# Nanobody swaps against a Hansschlegelia UPF0235 protein

The target is the UPF0235 protein GGR24_001845 from Hansschlegelia, or possibly one domain of it.

Target sequence: MSDDPPHPFAERDGRVRLRVRVTPRASRETAGAVAVDADGCAFVPVRLTAPPVEGAANAALAAFLARALRLRKSEVVIASGETSRQKTVEFPADSATTERLRRWLEGLG

Starting nanobody: QVQLQESGGGLVQAGGSLRLSCAASGNLPPPSVFGWYRQAPGKEREFVAAILRGGSTYYADSVKGRFTISRDNAKNTVYLQMNSLKPEDTAVYYCASLLRNYWGQGTQVTVSS

The two are predicted to dock like this:
Amino acid sequence: MSDDPPHPFAERDGRVRLRVRVTPRASRETAGAVAVDADGCAFVPVRLTAPPVEGAANAALAAFLARALRLRKSEVVIASGETSRQKTVEFPADSATTERLRRWLEGLG
Amino acid sequence: QVQLQESGGGLVQAGGSLRLSCAASGNLPPPSVFGWYRQAPGKEREFVAAILRGGSTYYADSVKGRFTISRDNAKNTVYLQMNSLKPEDTAVYYCASLLRNYWGQGTQVTVSS
């Protein structure tokens, strides 16, 4: 039984699921500081230049995160929320990748 | 590892006020993202308020306008000012670090009519 606070990500069997909120048609691709929605769920707000078309935004998101976390683009998939601004992204991660994610998250803002 | 200790809970009449404090030990890393959560008997733990590294604040709808979260970086302390308290605010209130998976022990707040 977990008493952990909500994180923007969860680890399971060598994979990470990361919660994001996408704003398409932005002027620059950036990630903002970790935020919390009204239900207390943490997420990373991500601004993308791609248009608000599901496939384009999802591809841009995967590419953006792959660059930020030093992953292969093909390893980053949209696990849920393909038609929603609120998305869950999944990728393989060992302890080094997870620590890189934590450091990246702490530096946002 | 950061240790969190809540204080300031107690018994208060409806309409009253309390200020909760959460003192974080340790100076590494710089001020963390903090949240306040609460759990009433028989209910799931729920979000109350959060204050982020940049100072942005977020509130659950049930407490907006009544509760204020703030931080004192010099004391590494986060506060929750609770005004216009209602019996439904009765709960154990927990302070948490959102990024480092750490919780305080909780402080009881009881609001009587």
């Amino acid at each position: 039984m977990s008493d952990d606070p909500p994180h923007p990500f969860a680890e399971r069997d060598g994979r990470v699921r990361l919660r994001v909120r996408v704003t398409p048609r932005a002027s620059r691709e950036t990630a903002g500081a970790v935020a919390v929605d009204a239900d207390g769920c943490a997420f990373v707000p991500v601004r993308l230049t791609a248009p608000p078309v599901e496939g384009a935004a999802n591809a841009a998101l995967a590419a953006f995160l792959a660059r930020a976390l030093r992953l292969r683009k093909s390893e980053v998939v949209i696990a849920s929320g393909e038609t929603s601004r609120q998305k869950t992204v999944e990728f393989p991660a060992d302890s080094a990748t997870t620590e890189r994610l934590r450091r990246w998250l702490e530096g946002l803002g | 590892q950061v240790q969190l200790q809540e204080s300031g809970g107690g018994l208060v009449q409806a309409g009253g006020s309390l200020r909760l404090s959460c003192a974080a030990s340790g100076n590494l890393p710089p001020p963390s993202v903090f949240g306040w959560y609460r759990q009433a008997p028989g209910k799931e733990r729920e979000f109350v308020a959060a204050i982020l590294r940049g100072g942005s604040t977020y509130y659950a709808d049930s407490v907006k306008g009544r509760f204020t979260i703030s931080r004192d970086n010099a004391k590494n302390t986060v506060y929750l000012q609770m005004n216009s308290l209602k019996p439904e605010d009765t709960a154990v209130y927990y302070c948490a670090s959102l990024l480092r998976n750490y919780w305080g022990q909780g402080t009881q707040v009881t609001v009587s009519s």

The site spans the target's N-terminal loop through Pro8, the strands and loops from Ala33 to Ala42, and the C-terminal helix around Leu105 and Glu106. Numbering runs sequentially along each chain rather than by an antibody scheme.

Every structure and binding effect here is a computed prediction, not a measurement. Each round makes two swaps in the best design so far, initially the starting nanobody, and is compared with it.

## Round 1: Leu52Ile/Leu98Val

In the binder's CDR2, Leu52 grazes target Val34 and Ala35. In CDR3, Leu98 makes a backbone hydrogen bond to target His7. Predicted outcome: binding on par with the starting design, which stays.

Ile52 skims target Ala33 and Val34, while Val98 rests on Pro5. Both swaps keep aliphatic character, which may explain the tolerance.

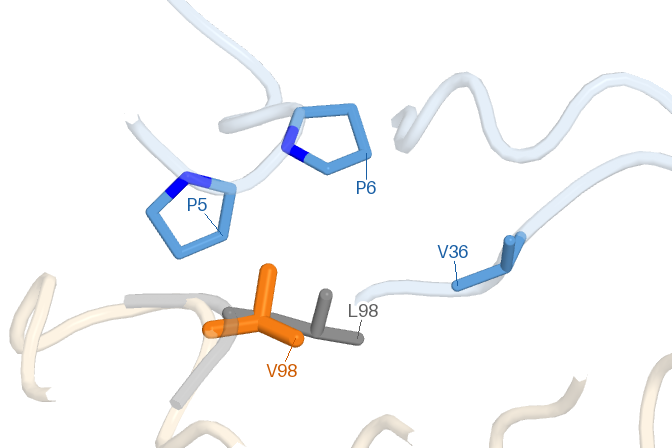
Leu98Val near target Pro5, Pro6 and Val36, with the old side chain gray, the new one orange and the target's residues blue. Dashes in these pictures mark polar contacts in a single prediction; only those that persist from model to model count as bonds in the text.

## Round 2: Leu52Trp/Leu99Asn

Leu52 lightly touches target Val34 and Ala35. CDR3's Leu99 packs against target Pro8, Val34 and Glu106, with a backbone hydrogen bond to Arg102. Against the best design so far, this variant is predicted to bind more weakly and is dropped.

No reliable complex emerges. Tryptophan may be too bulky, or asparagine too polar for the largely hydrophobic patch.

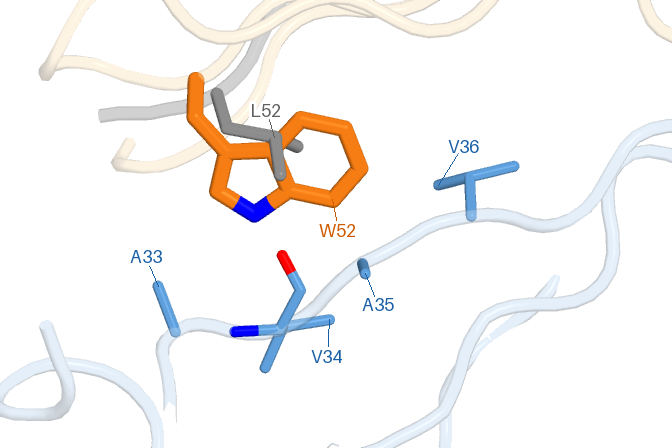
Leu52Trp overlaid on the earlier design's pose, beside target Ala33 to Val36.

## Round 3: Arg53Val/Arg100Tyr

CDR2's Arg53 hydrogen-bonds to the backbone of target Glu106. CDR3's Arg100 forms a salt bridge with that glutamate but sits near the like-charged target Arg102. In the model, these swaps leave the binder about as sticky as before, and neither is kept.

Val53 only brushes Glu106, while Tyr100 hydrogen-bonds to it and packs against both it and Arg102. Those contacts and reduced repulsion may offset the lost salt bridge.

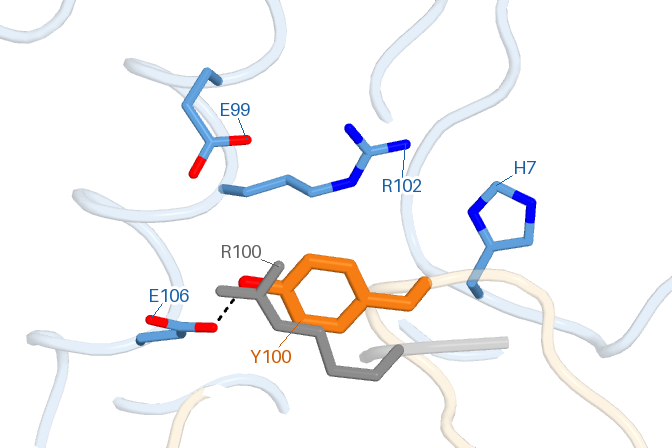
Arg100Tyr with target His7, Glu99, Arg102 and Glu106.

## Round 4: Leu52Lys/Leu98Glu

Leu52 sits at the edge of target Val34 and Ala35, and Leu98's backbone bonds to target His7. The variant is predicted to bind less strongly and is set aside.

Its placement is uncertain. Both swaps bring charge toward nonpolar surface, where shedding water is likely costly.

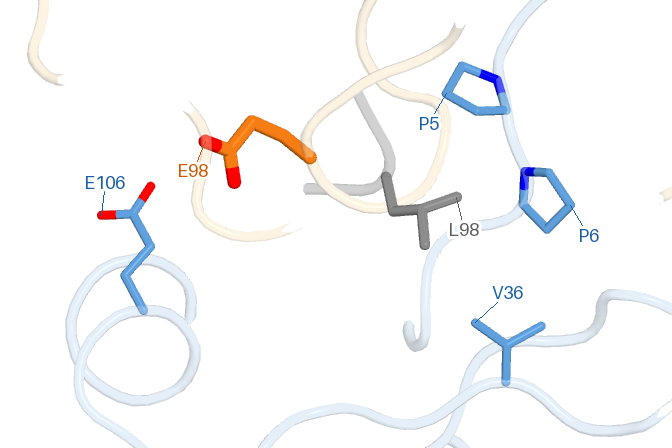
Leu98Glu overlaid on the earlier design's pose, with target Pro5, Pro6, Val36 and Glu106.

## Round 5: Arg53Pro/Leu99Thr

Arg53 bonds to the backbone of target Glu106, and Leu99 lies against target Pro8, Val34 and Glu106. With these swaps, recognition is expected to deteriorate, so the starting design remains.

The model settles on no dependable arrangement. Proline could distort CDR2, and threonine's hydroxyl may suit the hydrophobic patch poorly.

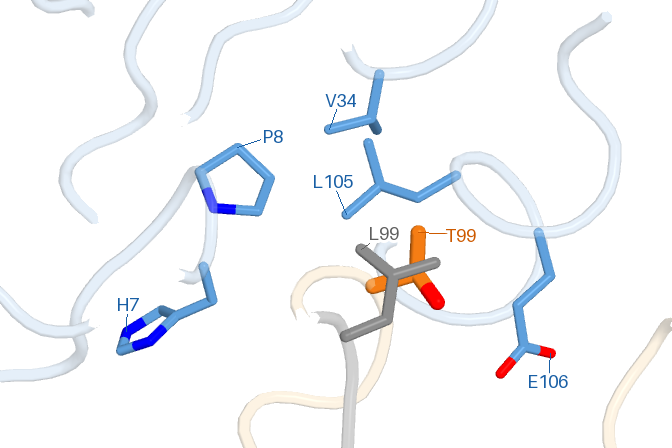
Leu99Thr among target His7, Pro8, Val34, Leu105 and Glu106.

## Round 6: Pro31Gly/Tyr58Lys

CDR1's Pro31 has no consistent target contact, and CDR2's Tyr58 only grazes target Ala35 and Val36. When both are swapped, predicted binding strengthens greatly, making this the best design so far.

Gly31 brushes target Glu106, and Lys58 packs along Val36 and Asp37. Binder Tyr37 gains a hydrogen bond to target Gly40's backbone, while binder Leu52 and Trp103 gain packing on target Val36 and Pro6, respectively. Lysine may suit this partly hydrophobic, partly acidic strand, and glycine may relax CDR1. Their shares cannot be separated.

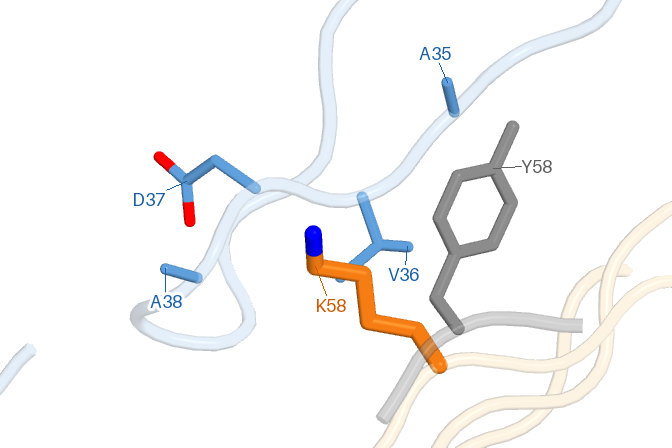
Tyr58Lys beside target Ala35, Val36, Asp37 and Ala38.

## Round 7: Arg100Asn/Asn101Ser

Arg100 now forms salt bridges with target Glu99 and Glu106 and packs against Arg102 despite their like charges. Its CDR3 neighbor Asn101 rests on target His7. Predicted outcome: binder looser than the best design so far; swaps discarded.

Ser101 keeps the His7 contact, but Asn100 hardly reaches the helix. Losing both salt bridges without replacement packing is a plausible cause.

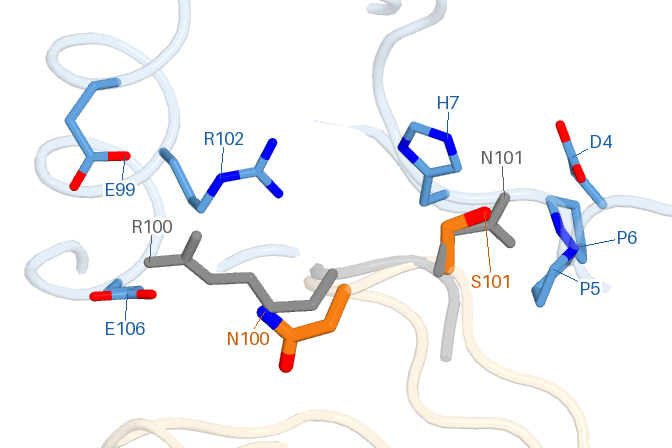
Arg100Asn/Asn101Ser with target Asp4 to His7, Glu99, Arg102 and Glu106.

## Round 8: Lys58Asn/Leu98Tyr

Lys58 lies along target Val36 and Asp37, and Leu98 now packs on target Pro6. Compared with the best design so far, predicted binding is much weaker, and the pair is dropped.

Asn58 hydrogen-bonds to the Val36 backbone and packs on Asp37, while Tyr98 reaches Pro6, Val36 and Ala42. These contacts do not explain the loss, though removing a positive charge near Asp37 or crowding in a ring could contribute.

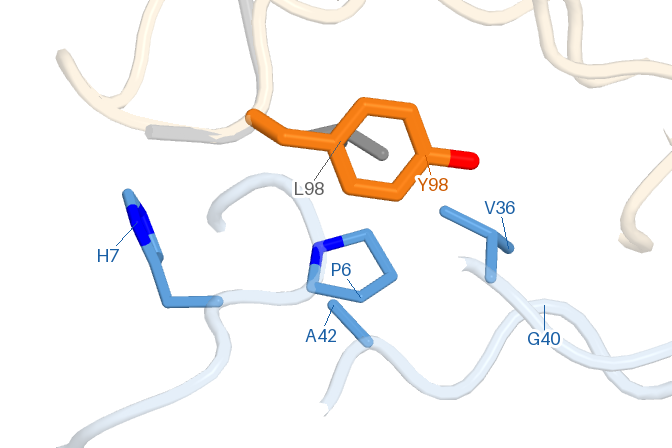
Leu98Tyr among target Pro6, His7, Val36, Gly40 and Ala42.

## Round 9: Pro29Arg/Leu52Phe

CDR1's Pro29 rests against target Glu106, and Leu52 covers target Ala35 and Val36. The swaps make the modelled binder less sticky and are not kept.

Arg29 gains a salt bridge with Glu106 but approaches the positive target Arg103. Phe52 keeps leucine's partners, while binder Ala50 loses contact with target Val36. Repulsion or a ring that displaces its neighbor may outweigh the new bridge.

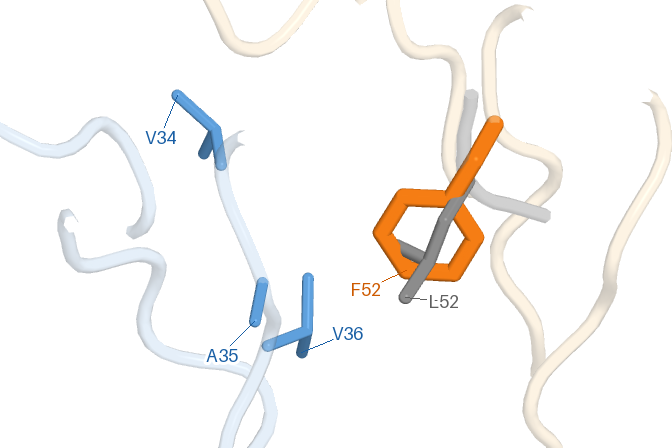
Leu52Phe against target Val34, Ala35 and Val36.

## Round 10: Gly31Arg/Leu52Thr

Gly31 just touches target Glu106, while Leu52 packs on target Ala35 and Val36. This variant is expected to bind far less strongly and is discarded.

Arg31 lies against target Glu106 and Gly107 without a salt bridge, and Thr52 merely skims Val34. Lost hydrophobic cover on the strand is one likely cost, and giving up glycine's flexibility may be another.

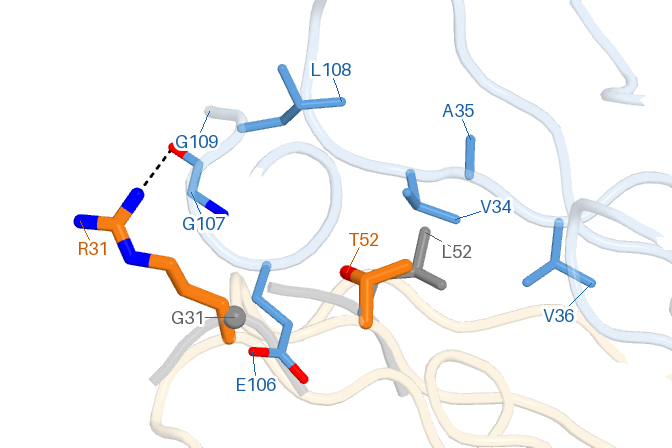
Gly31Arg/Leu52Thr with target Val34 to Val36 and Glu106 to Gly109.

## Round 11: Leu99Pro/Arg100Tyr

Leu99 contacts target Pro8, Val34 and Glu106, and Arg100 bridges target Glu99 and Glu106. Recognition is predicted to deteriorate sharply with this pair, so it is left behind.

No trustworthy pose results. Tyr100 was tolerated in round 3, albeit in another background, so suspicion falls on proline constraining the CDR3 backbone.

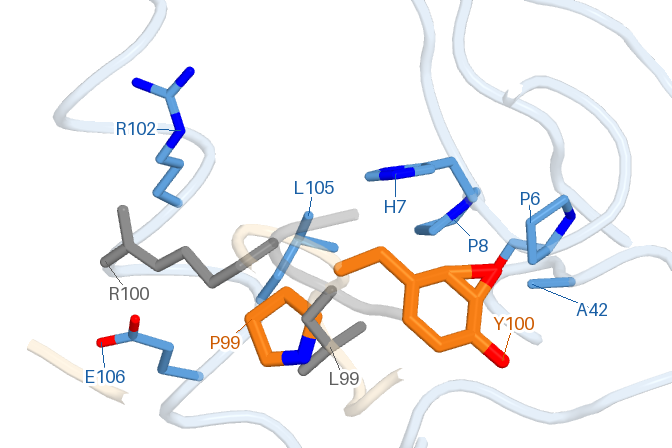
Leu99Pro/Arg100Tyr with target Pro6 to Pro8, Ala42, Arg102, Leu105 and Glu106.

## Round 12: Ser56Arg/Leu99Val

CDR2's Ser56 makes no lasting target contact, and Leu99 packs against target Pro8, Val34 and Glu106. With both swaps applied, modelled binding strengthens, and both carry forward.

Val99 packs on target Leu105 and makes a backbone hydrogen bond to His7, while binder Leu98 gains contact with target Ala42. A shorter, still hydrophobic side chain may seat CDR3 better. Arg56 finds no steady partner, though its charge could help indirectly.

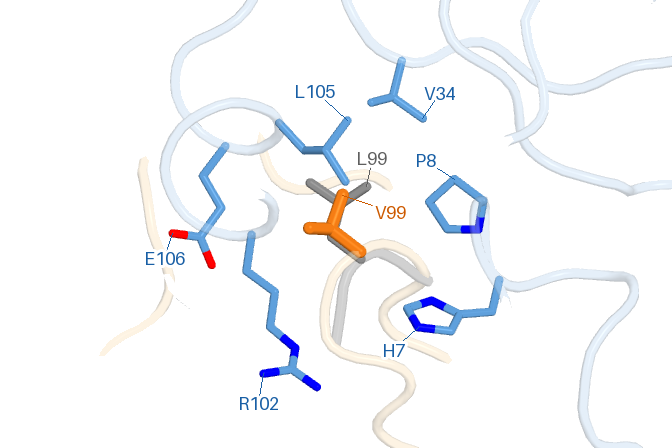
Leu99Val among target His7, Pro8, Val34, Arg102, Leu105 and Glu106.

## Round 13: Leu52Ile/Arg100Ala

Leu52 packs on target Ala35 and Val36. Arg100 pairs with target Glu99 and Glu106, close to Arg102 and Arg103. Computed outcome: binder much looser than the best design so far; neither swap retained.

Ile52 only grazes target Val34 and Val36, and Ala100 offers just a backbone hydrogen bond to Arg102. Relief from like charges apparently cannot repay the lost salt bridges and packing.

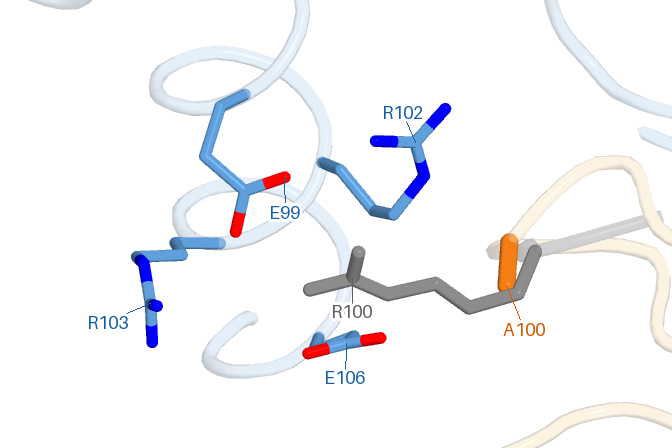
Arg100Ala facing target Glu99, Arg102, Arg103 and Glu106.

## Round 14: Ala50Ser/Leu52Ile

In CDR2, Ala50 contacts target Val36, and Leu52 contacts both Ala35 and Val36. Versus the best design so far, this variant has far weaker predicted binding and is dropped.

Ser50 still meets Val36, but Ile52 slips to light contact with target Ala33 and Val34. Binder Arg53 loses its packing on target Ala33 and its bond to the Leu108 backbone. Isoleucine may have been tolerated in round 1 because Leu52 then had little packing to lose. Serine's polarity could also hurt.

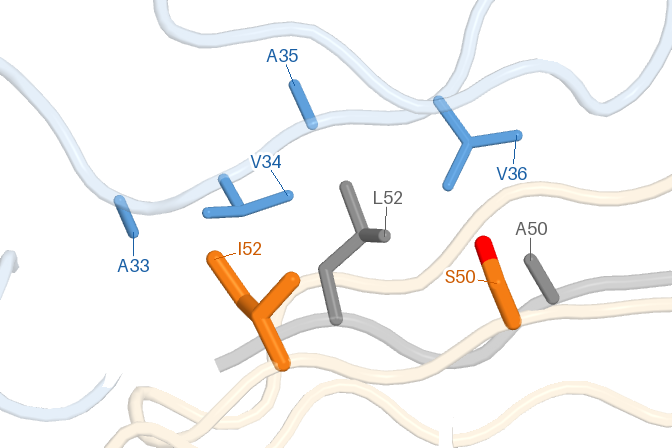
Ala50Ser/Leu52Ile along target Ala33 to Val36.

## Round 15: Pro29Tyr/Leu98Gly

Pro29 leans on target Glu106. Leu98 packs against target Pro6 and Ala42, with a backbone bond to His7. In the prediction, these swaps render the binder much less sticky, so they go no further.

The complex cannot be placed reliably. Glycine removes a hydrophobic side chain and may loosen CDR3, while tyrosine may reshape CDR1.

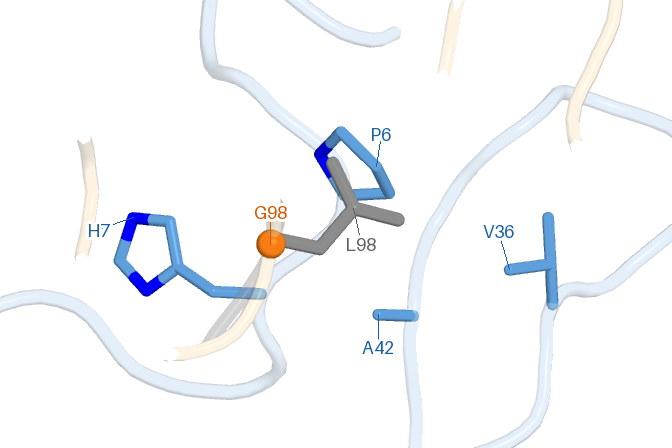
Leu98Gly near target Pro6, His7, Val36 and Ala42.

## Round 16: Pro29Ile/Arg100Asn

Pro29 touches target Glu106, and Arg100 forms salt bridges with it and target Glu99. The variant is predicted to bind much less strongly and is set aside.

Ile29 preserves the Glu106 contact, but Asn100 scarcely reaches the helix, and binder Leu52 loses target Ala35. New hydrogen bonds elsewhere do not appear to compensate. As in round 7, asparagine seems too short here.

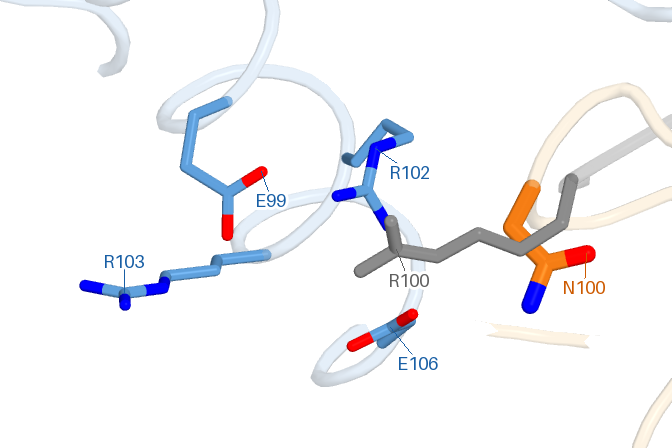
Arg100Asn facing target Glu99, Arg102, Arg103 and Glu106.

## Round 17: Pro29Trp/Asn101Leu

Pro29 packs on target Glu106, and Asn101 on target His7. Should both be swapped, predicted recognition deteriorates markedly, so the best design so far stands.

Trp29 finds no stable contact, while Leu101 stays on His7. Binder Ala96 and Trp103 gain packing on target Pro5, but binder Tyr37 and Leu98 lose theirs on target Gly40 and Ala42. This suggests a less favorable seating, which either swap could cause.

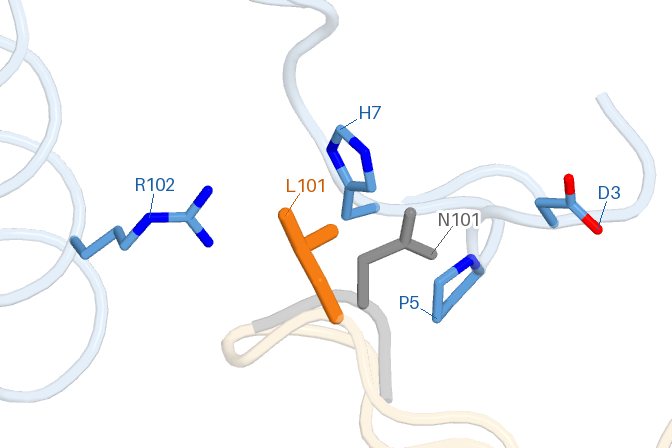
Asn101Leu with target Asp3, Pro5, His7 and Arg102.

## Round 18: Phe34Tyr/Asn101Gly

CDR1's Phe34 has no persistent target contact, and Asn101 rests against target His7. When these swaps are applied, binding is expected to strengthen, and both are kept.

Tyr34 also lacks a steady partner, and Gly101 only brushes target Pro5 to His7. Binder Lys58 gains a bond to target Val36's backbone, binder Ala96 packs on target Pro6, and binder Arg100 packs on target Glu106, although some other packing is lost. Glycine may let CDR3 settle, but the contacts do not clearly explain the gain.

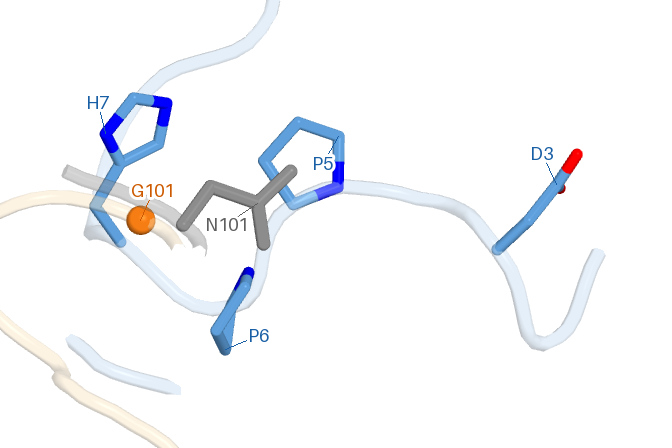
Asn101Gly beside target Asp3, Pro5, Pro6 and His7.

## The best design and what the target favors

The round 18 design is the best overall, carrying Pro31Gly/Phe34Tyr/Ser56Arg/Tyr58Lys/Leu99Val/Asn101Gly. Its predicted binding is far stronger than the starting design's, and its interface is modelled with confidence.

Final nanobody: QVQLQESGGGLVQAGGSLRLSCAASGNLPPGSVYGWYRQAPGKEREFVAAILRGGRTKYADSVKGRFTISRDNAKNTVYLQMNSLKPEDTAVYYCASLVRGYWGQGTQVTVSS

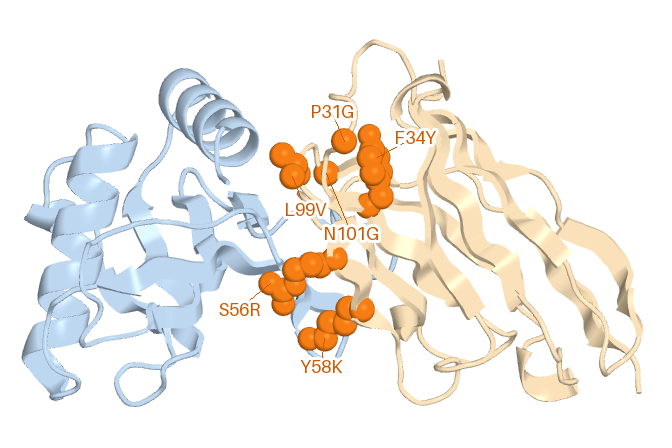
The whole final complex, with the target pale blue, the binder pale orange and side chains that differ from the start as orange spheres.

Because swaps came in pairs, single-position preferences remain inferences. In CDR3, the predictions favor aliphatic side chains: Leu98 on target Pro6, and Val99 against target Val34, Leu105 and Glu106. Binder position 100 needs enough reach to engage target Glu106, as arginine does and tyrosine did in one round.

In CDR2, they favor Ala50 and Leu52 over target Val36 and Ala35, Lys58 along the same strand, and Arg53 reaching the target's C-terminus. The binder's framework completes the interface, with Tyr37 and Phe47 at target Gly40, and Arg45 and Trp103 holding the target's N-terminal loop. Binder Gly31 and Gly101 both arrive with predicted gains, perhaps through flexibility.

The predictions disfavor replacing binder Pro29, or Leu52 once it packs on the strand. They also argue against charge, glycine or an aromatic ring at binder position 98, polar residues or proline at 99, and short side chains at 100.